# Nanobody variants against an SH3 domain-containing protein

Target, an SH3 domain-containing protein from Euteleostomi: MTNLSSVEQIEAIAKFDYVGRSPRELSFKKGASLLLYHRASEDWWEGRHNGVDGLIPHQYIVVQDLSGTAHI

Starting nanobody, numbered sequentially along the chain: QVQLVESGGGSVQAGGSLRLSCVASGDIDILFIMGWFRQAPGKEREGVAALRIFSGSTYYADSVKGRFTVSLDNAKNTVYLQMNSLKPEDTALYYCAARESLRPEPLSPEGYNYWGQGTQVTVSA

Here is the predicted structure of the unmutated complex.
Amino acid sequence: MTNLSSVEQIEAIAKFDYVGRSPRELSFKKGASLLLYHRASEDWWEGRHNGVDGLIPHQYIVVQDLSGTAHI
Amino acid sequence: QVQLVESGGGSVQAGGSLRLSCVASGDIDILFIMGWFRQAPGKEREGVAALRIFSGSTYYADSVKGRFTVSLDNAKNTVYLQMNSLKPEDTALYYCAARESLRPEPLSPEGYNYWGQGTQVTVSA
Repeated sequence: MTNLSSVEQIEAIAKFDYVGRSPRELSFKKGASLLLYHRASEDWWEGRHNGVDGLIPHQYIVVQDLSGTAHI
Repeated sequence: QVQLVESGGGSVQAGGSLRLSCVASGDIDILFIMGWFRQAPGKEREGVAALRIFSGSTYYADSVKGRFTVSLDNAKNTVYLQMNSLKPEDTALYYCAARESLRPEPLSPEGYNYWGQGTQVTVSA
């Protein structure tokens, strides 16, 4: 098991409002703090906002580089 | 509410194969992860294999990697566990489980909201 999957959470900030379009999608306001758990596809993350788990659109957020990775 | 019904358990000699099925019904559009767990007598329930429904990513316990494959048929709302090269140590009651939550890790039994009744797998030497 990699250590990344067991403890790591990636933070993100919403750069636009988003209204979920299906039951699995989260809704949030610009500036909202989000947690990202898994990059599900090119366009979607699985994550959490306000205690609710769901899908977060990649293009509506700024992902924070929090892993301490010597970044690219 | 979500209902899970397992099938495909049975007895097989070591080296054999079995395929478990788990049919999901009800409010399944809220699910993010489905998985297979097992419990042998006198042991704790352990994660065997899991699958993220949206991405298709799969997760396996080290003890089954290379021998077991989890897959999903979206058209039938059915998750499968193909078990090859079975060993006596694989003998257990196998449970299908599903959850709405993304944490904890997919092979952790915490967070799974929905459980089947289990199907027995017995592997004789």

All structures and binding effects described here come from computational prediction, not measurement.

## 1. S57D

Binder residue S57, in CDR2, hydrogen-bonds to the target's H38. Following S57D, the nanobody is predicted to bind about as strongly as before, and the starting design remains the baseline. Aspartate keeps the bond. The binder's S55 loses its own bond to H38, while its D29 and R103 pick up target P23 and E8, changes that may offset one another.

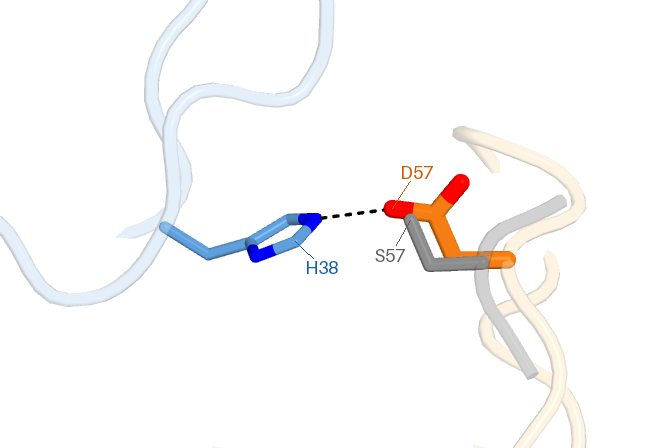
S57D beside target H38, with the old side chain gray, the new one orange and target residues blue. Only one of the repeated predictions is pictured each time, with dashes for its possible hydrogen bonds; the discussion ignores those that don't recur across predictions.

## 2. S101T

In CDR3, S101 only grazes target D53. The S101T variant's modelled grip is not appreciably tighter or looser, so the edit is set aside. Threonine grazes D53 too, and its extra methyl group apparently adds little.

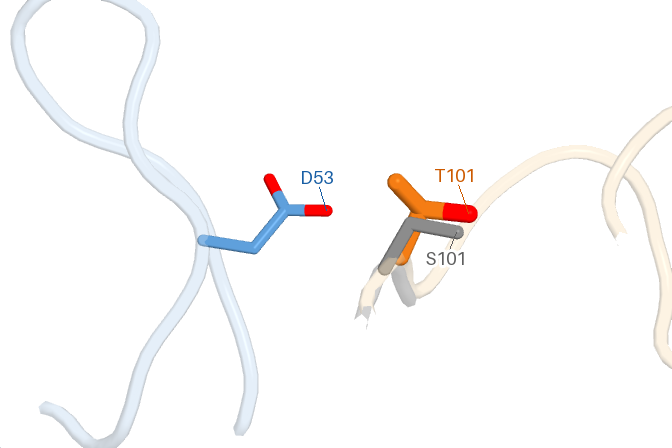
S101T with target D53.

## 3. I28H

I28, in CDR1, hydrogen-bonds through its backbone to target R24. The computed effect of I28H on binding is essentially null, and the baseline stands. Histidine makes the same bond, as is plausible for a contact that does not use the side chain.

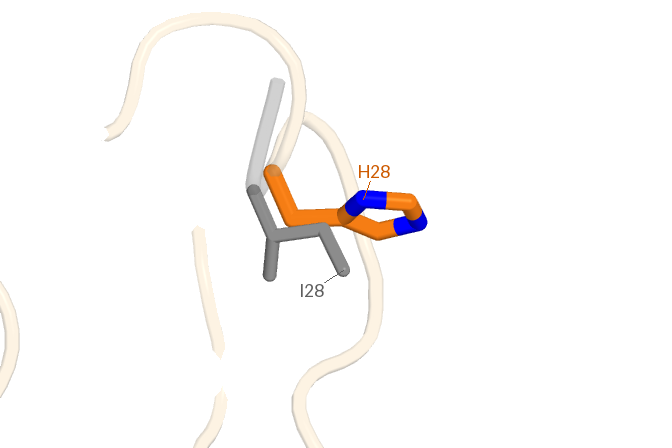
I28H, with no target residue near enough to be drawn.

## 4. F54G

The CDR2 residue F54 rests against target A40, W44 and L55. Introduced into the binder, F54G compromises predicted affinity and is dropped. The variant has no reliably placed binding mode. Glycine probably leaves this nonpolar patch uncovered and may also loosen the loop.

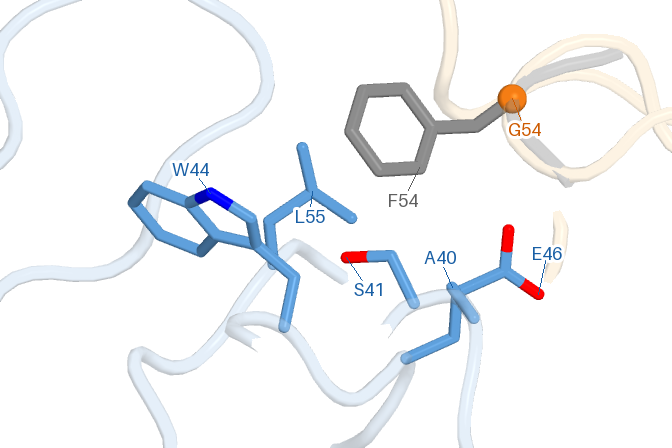
F54G laid onto the earlier design's pose, with target A40, S41, W44, E46 and L55.

## 5. F32Q

F32, in CDR1, lies against target R24, G54 and L55. F32Q makes for a worse binder in the prediction, so phenylalanine stays. The modelled complex is too uncertain to assign contacts, but a polar amide is likely a poor partner for the surface around G54 and L55.

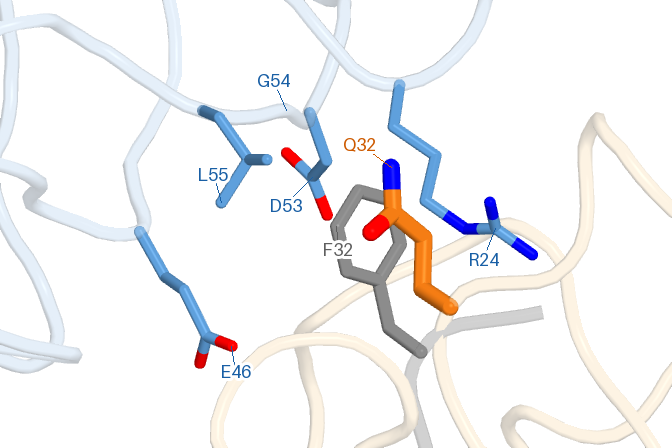
F32Q among target R24, E46, D53, G54 and L55.

## 6. P104L

P104, in CDR3, makes no consistent contact with the target. With P104L, predicted binding goes up, and this variant becomes the baseline. Leucine meets target S5 and S6. The binder's R103 gains a hydrogen bond to S6 and a backbone-to-backbone bond with V7, and its E105 pairs backbones with S5, although L102 loses contact with target G47. Removing proline's constraint probably lets CDR3 lie along the target's N-terminal segment.

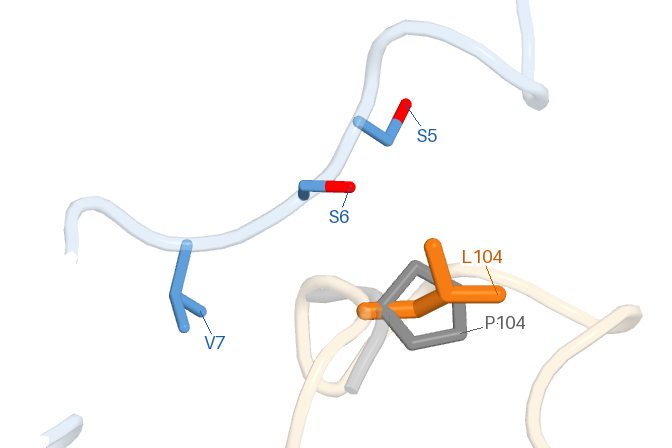
P104L alongside target S5, S6 and V7.

## 7. R52K

R52, in CDR2, leans on target H38 and forms a salt bridge with target E46. Following R52K, the nanobody is predicted to bind far more weakly, and arginine is retained. No dependable pose emerges. Since lysine keeps the charge, arginine's reach and flat guanidinium group seem to be what engages both partners.

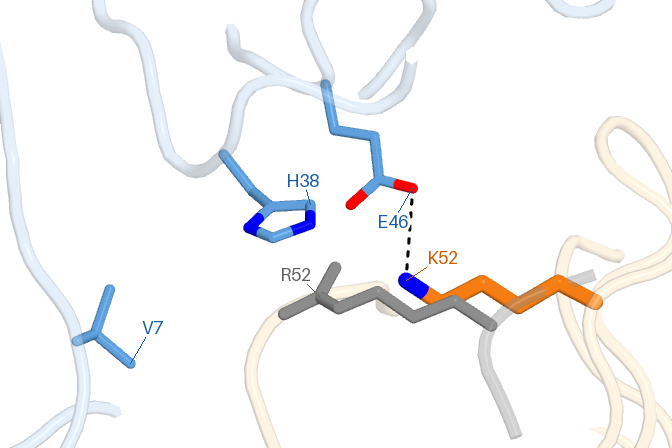
R52K with target V7, H38 and E46.

## 8. S101F

Serine 101 in CDR3 makes only a glancing contact with target D53. The S101F variant's computed grip is looser than the baseline's, and it is discarded. The ring merely brushes target R48 and D53, which does not explain the loss. Given threonine's neutral result, the loop may accommodate only small residues here.

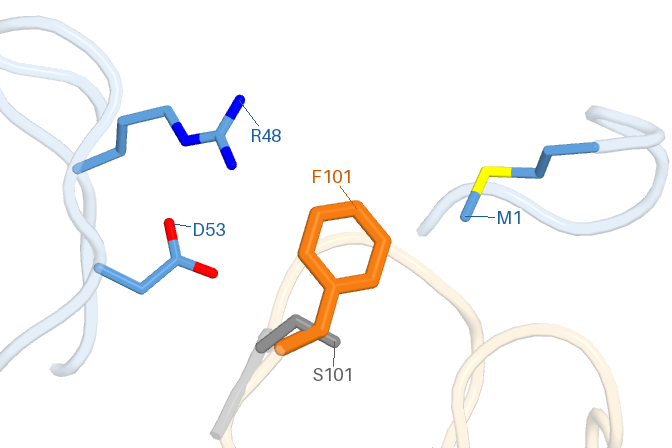
S101F with target M1, R48 and D53.

## 9. L102W

L102, in CDR3, nestles against target Y37 and E46, and its backbone hydrogen-bonds to target D53. The predicted effect of L102W is strongly unfavorable, so leucine stays. The variant cannot be placed with confidence. The indole is probably too large for this site and may pull the backbone away from D53.

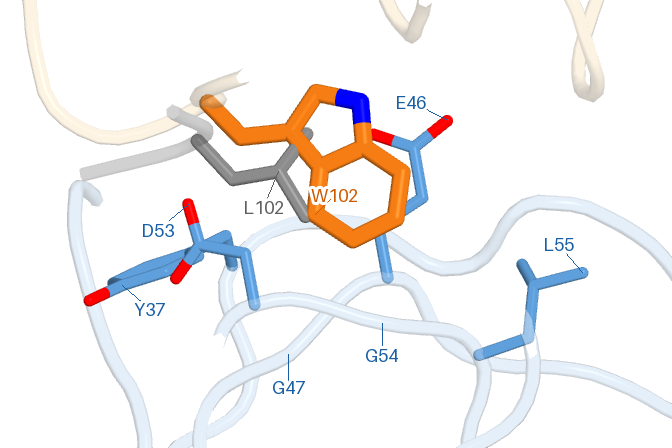
L102W among target Y37, E46, G47, D53, G54 and L55.

## 10. E100R

The CDR3 residue E100 sits at the fringe of target D53. E100R improves modelled affinity and joins P104L in the baseline. Arginine also only skims D53, so direct contacts do not account for the gain. Replacing a negative charge with a positive one near an aspartate may ease electrostatic repulsion.

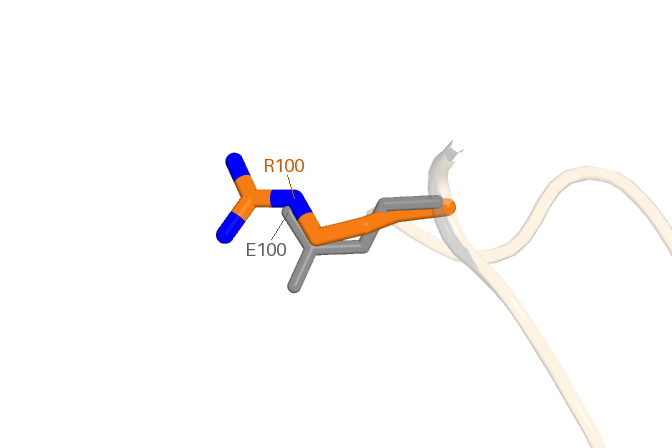
E100R, with no target residue close enough to be shown.

## 11. L104W

In the current baseline, CDR3's L104 touches target S5. L104W makes for a worse predicted binder and is not kept. Tryptophan reaches both S5 and S6, but the binder's R103 loses its hydrogen bond to S6. The bulky ring may disturb the fit of the neighboring residue.

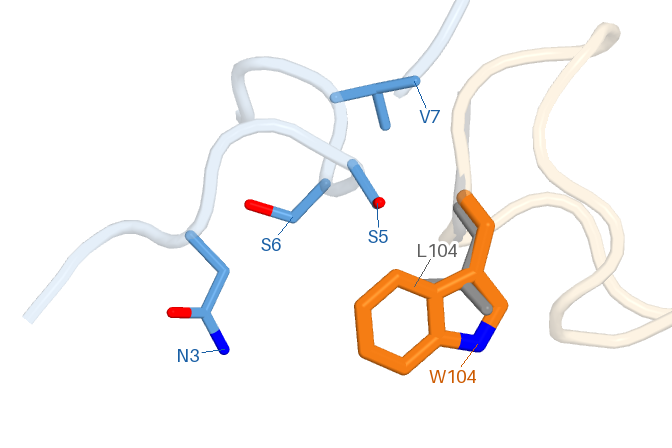
L104W with target N3, S5, S6 and V7.

## 12. S57A

By now, S57 in CDR2 makes only slight contact with target H38. With S57A, computed binding stays roughly flat, and the baseline is unchanged. Alanine brushes H38 in the same way, while the binder's L104 loses contact with target S5. Together with S57D, this suggests that the serine hydroxyl is dispensable.

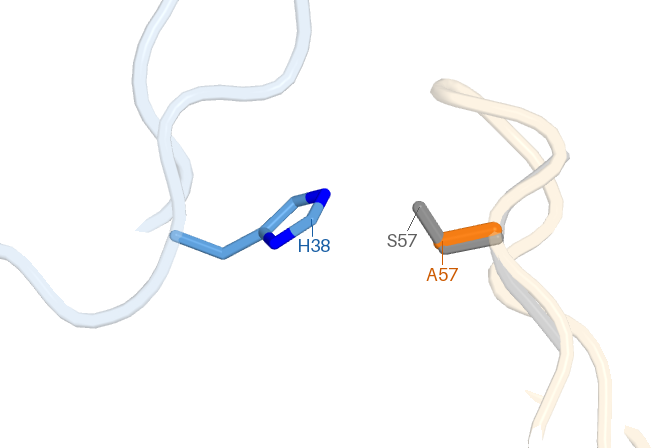
S57A next to target H38.

## 13. F32M

CDR1's F32 now contacts target R24, D53, G54 and L55. Following F32M, the nanobody is predicted to bind more strongly, and the edit enters the baseline. Methionine keeps R24, G54 and L55 and exchanges D53 for E46. The binder's R100 gains a hydrogen bond to the backbone of target D53, and L102 regains target G47. A flexible side chain likely fits better than the ring, provided that, unlike glutamine, it is nonpolar.

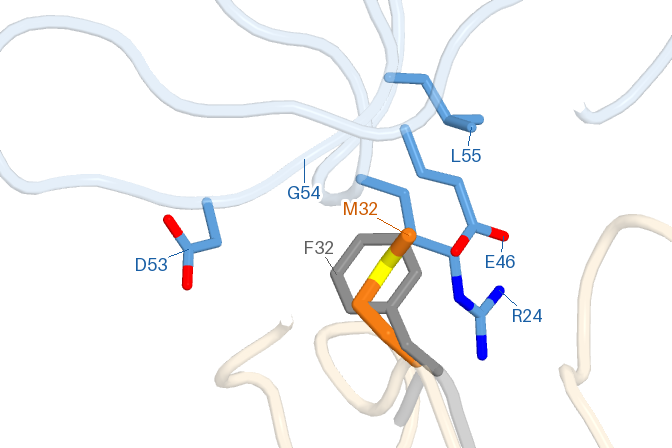
F32M among target R24, E46, D53, G54 and L55.

## 14. L102F

L102, in CDR3, sits against target Y37, E46 and G47 and keeps its backbone bond to target D53. The L102F variant's predicted grip is much looser, and it is dropped. As with tryptophan, no credible pose is found, suggesting a site that fits leucine but has no room for an aromatic ring.

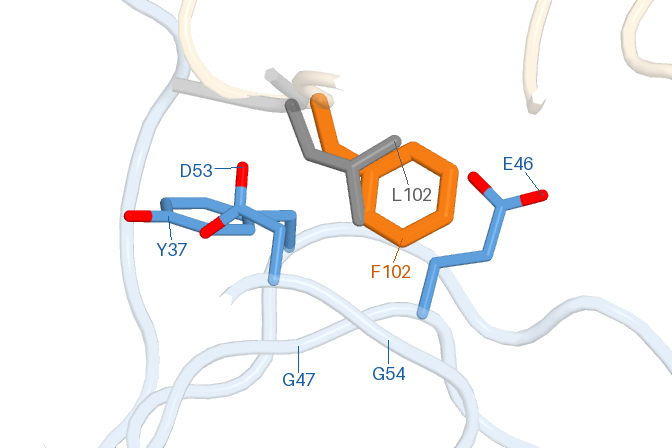
L102F with target Y37, E46, G47, D53 and G54.

## 15. F54V

F54, in CDR2, still covers target A40, W44 and L55. The computed effect of F54V is favorable, making this variant the new baseline. Valine keeps A40 and L55 but gives up W44. The binder's R100 gains a hydrogen bond to the backbone of target P23, while I28 and D29 lose their backbone bonds to target R24. A compact hydrophobe may let the loops settle better while still supplying the nonpolar contact that glycine cannot.

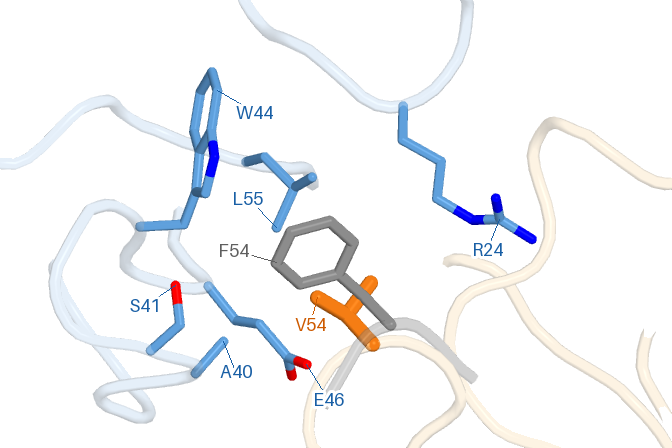
F54V with target R24, A40, S41, W44, E46 and L55.

## 16. L104I

Leucine 104 in CDR3 lies against target S5. With L104I, predicted affinity is more or less conserved, and leucine remains in the baseline. Isoleucine makes the same contact, so aliphatic size appears to matter more here than branching.

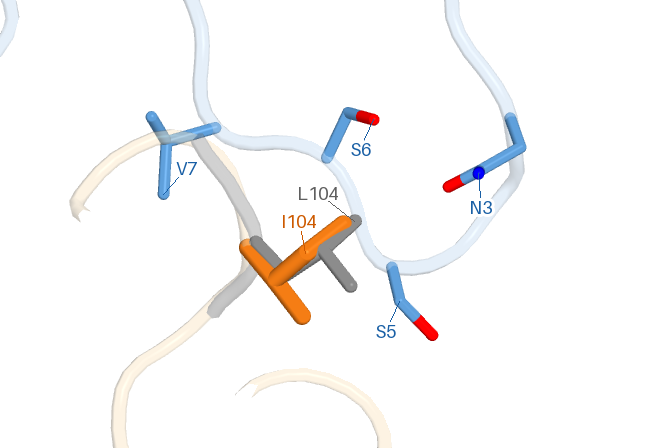
L104I with target N3, S5, S6 and V7.

## 17. S55Y

S55, in CDR2, hydrogen-bonds to target H38 and touches target A40. S55Y makes for a much worse binder in the model and is discarded. Tyrosine spreads over A40, S41 and W44 but forfeits the H38 bond. The binder's R52 also loses H38, and M32 loses target E46 and G54, although L102 gains G54. The large ring probably shifts CDR2 and CDR1 out of position.

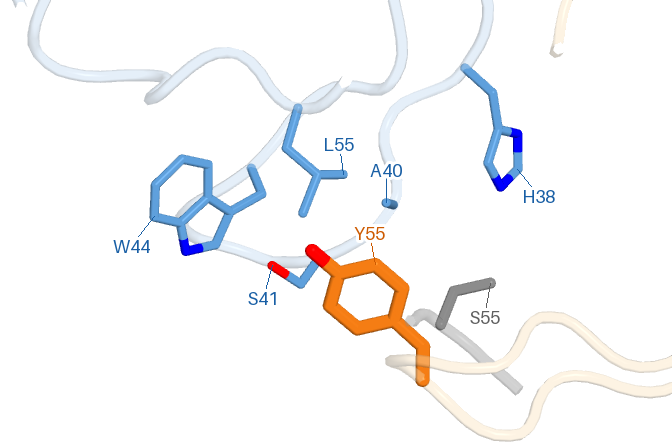
S55Y with target H38, A40, S41, W44 and L55.

## The resulting design

The best design carries P104L, E100R, F32M and F54V. It is predicted to bind far better than the starting nanobody, with a confidently modelled interface.

Its sequence: QVQLVESGGGSVQAGGSLRLSCVASGDIDILMIMGWFRQAPGKEREGVAALRIVSGSTYYADSVKGRFTVSLDNAKNTVYLQMNSLKPEDTALYYCAARRSLRLEPLSPEGYNYWGQGTQVTVSA

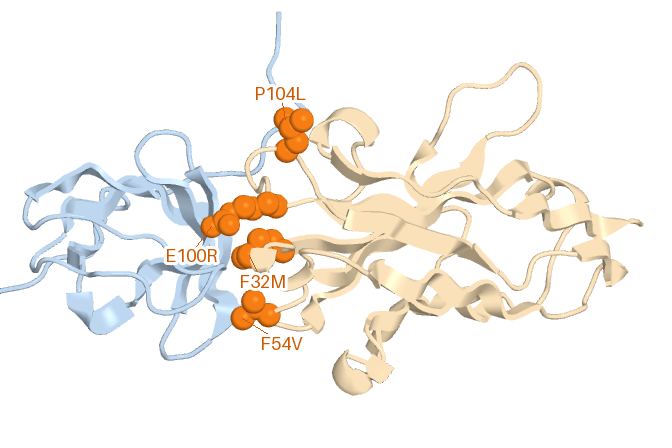
The final complex, with the target pale blue, the binder pale orange and the side chains that differ from the start as orange spheres.

## What the predictions favor

The modelled interface centers on the target strands carrying Y37, H38, E46 and D53 to L55. Here the predictions favor arginine at binder position 52, engaging H38 and E46, and leucine at 102, fitting against Y37, E46 and G47 with a backbone bond to D53. A small hydrogen-bonding residue at 55 suits target H38. Moderately sized nonpolar side chains serve best around target L55, with methionine at binder position 32 and valine at 54.

At the edges, the predictions favor leucine or isoleucine at binder position 104, where CDR3 pairs its backbone with target S5 and V7. They also favor arginine over glutamate at 100, within reach of the target's P23 and D53 backbones. Binder positions 28 and 57 tolerate the substitutions tried, and 101 accepts serine or threonine.

The edits to avoid, on these predictions, are lysine at 52, aromatics at 102 and tyrosine at 55, which cost the most. Glutamine at 32, glycine at 54, phenylalanine at 101 and tryptophan at 104 are also disfavored.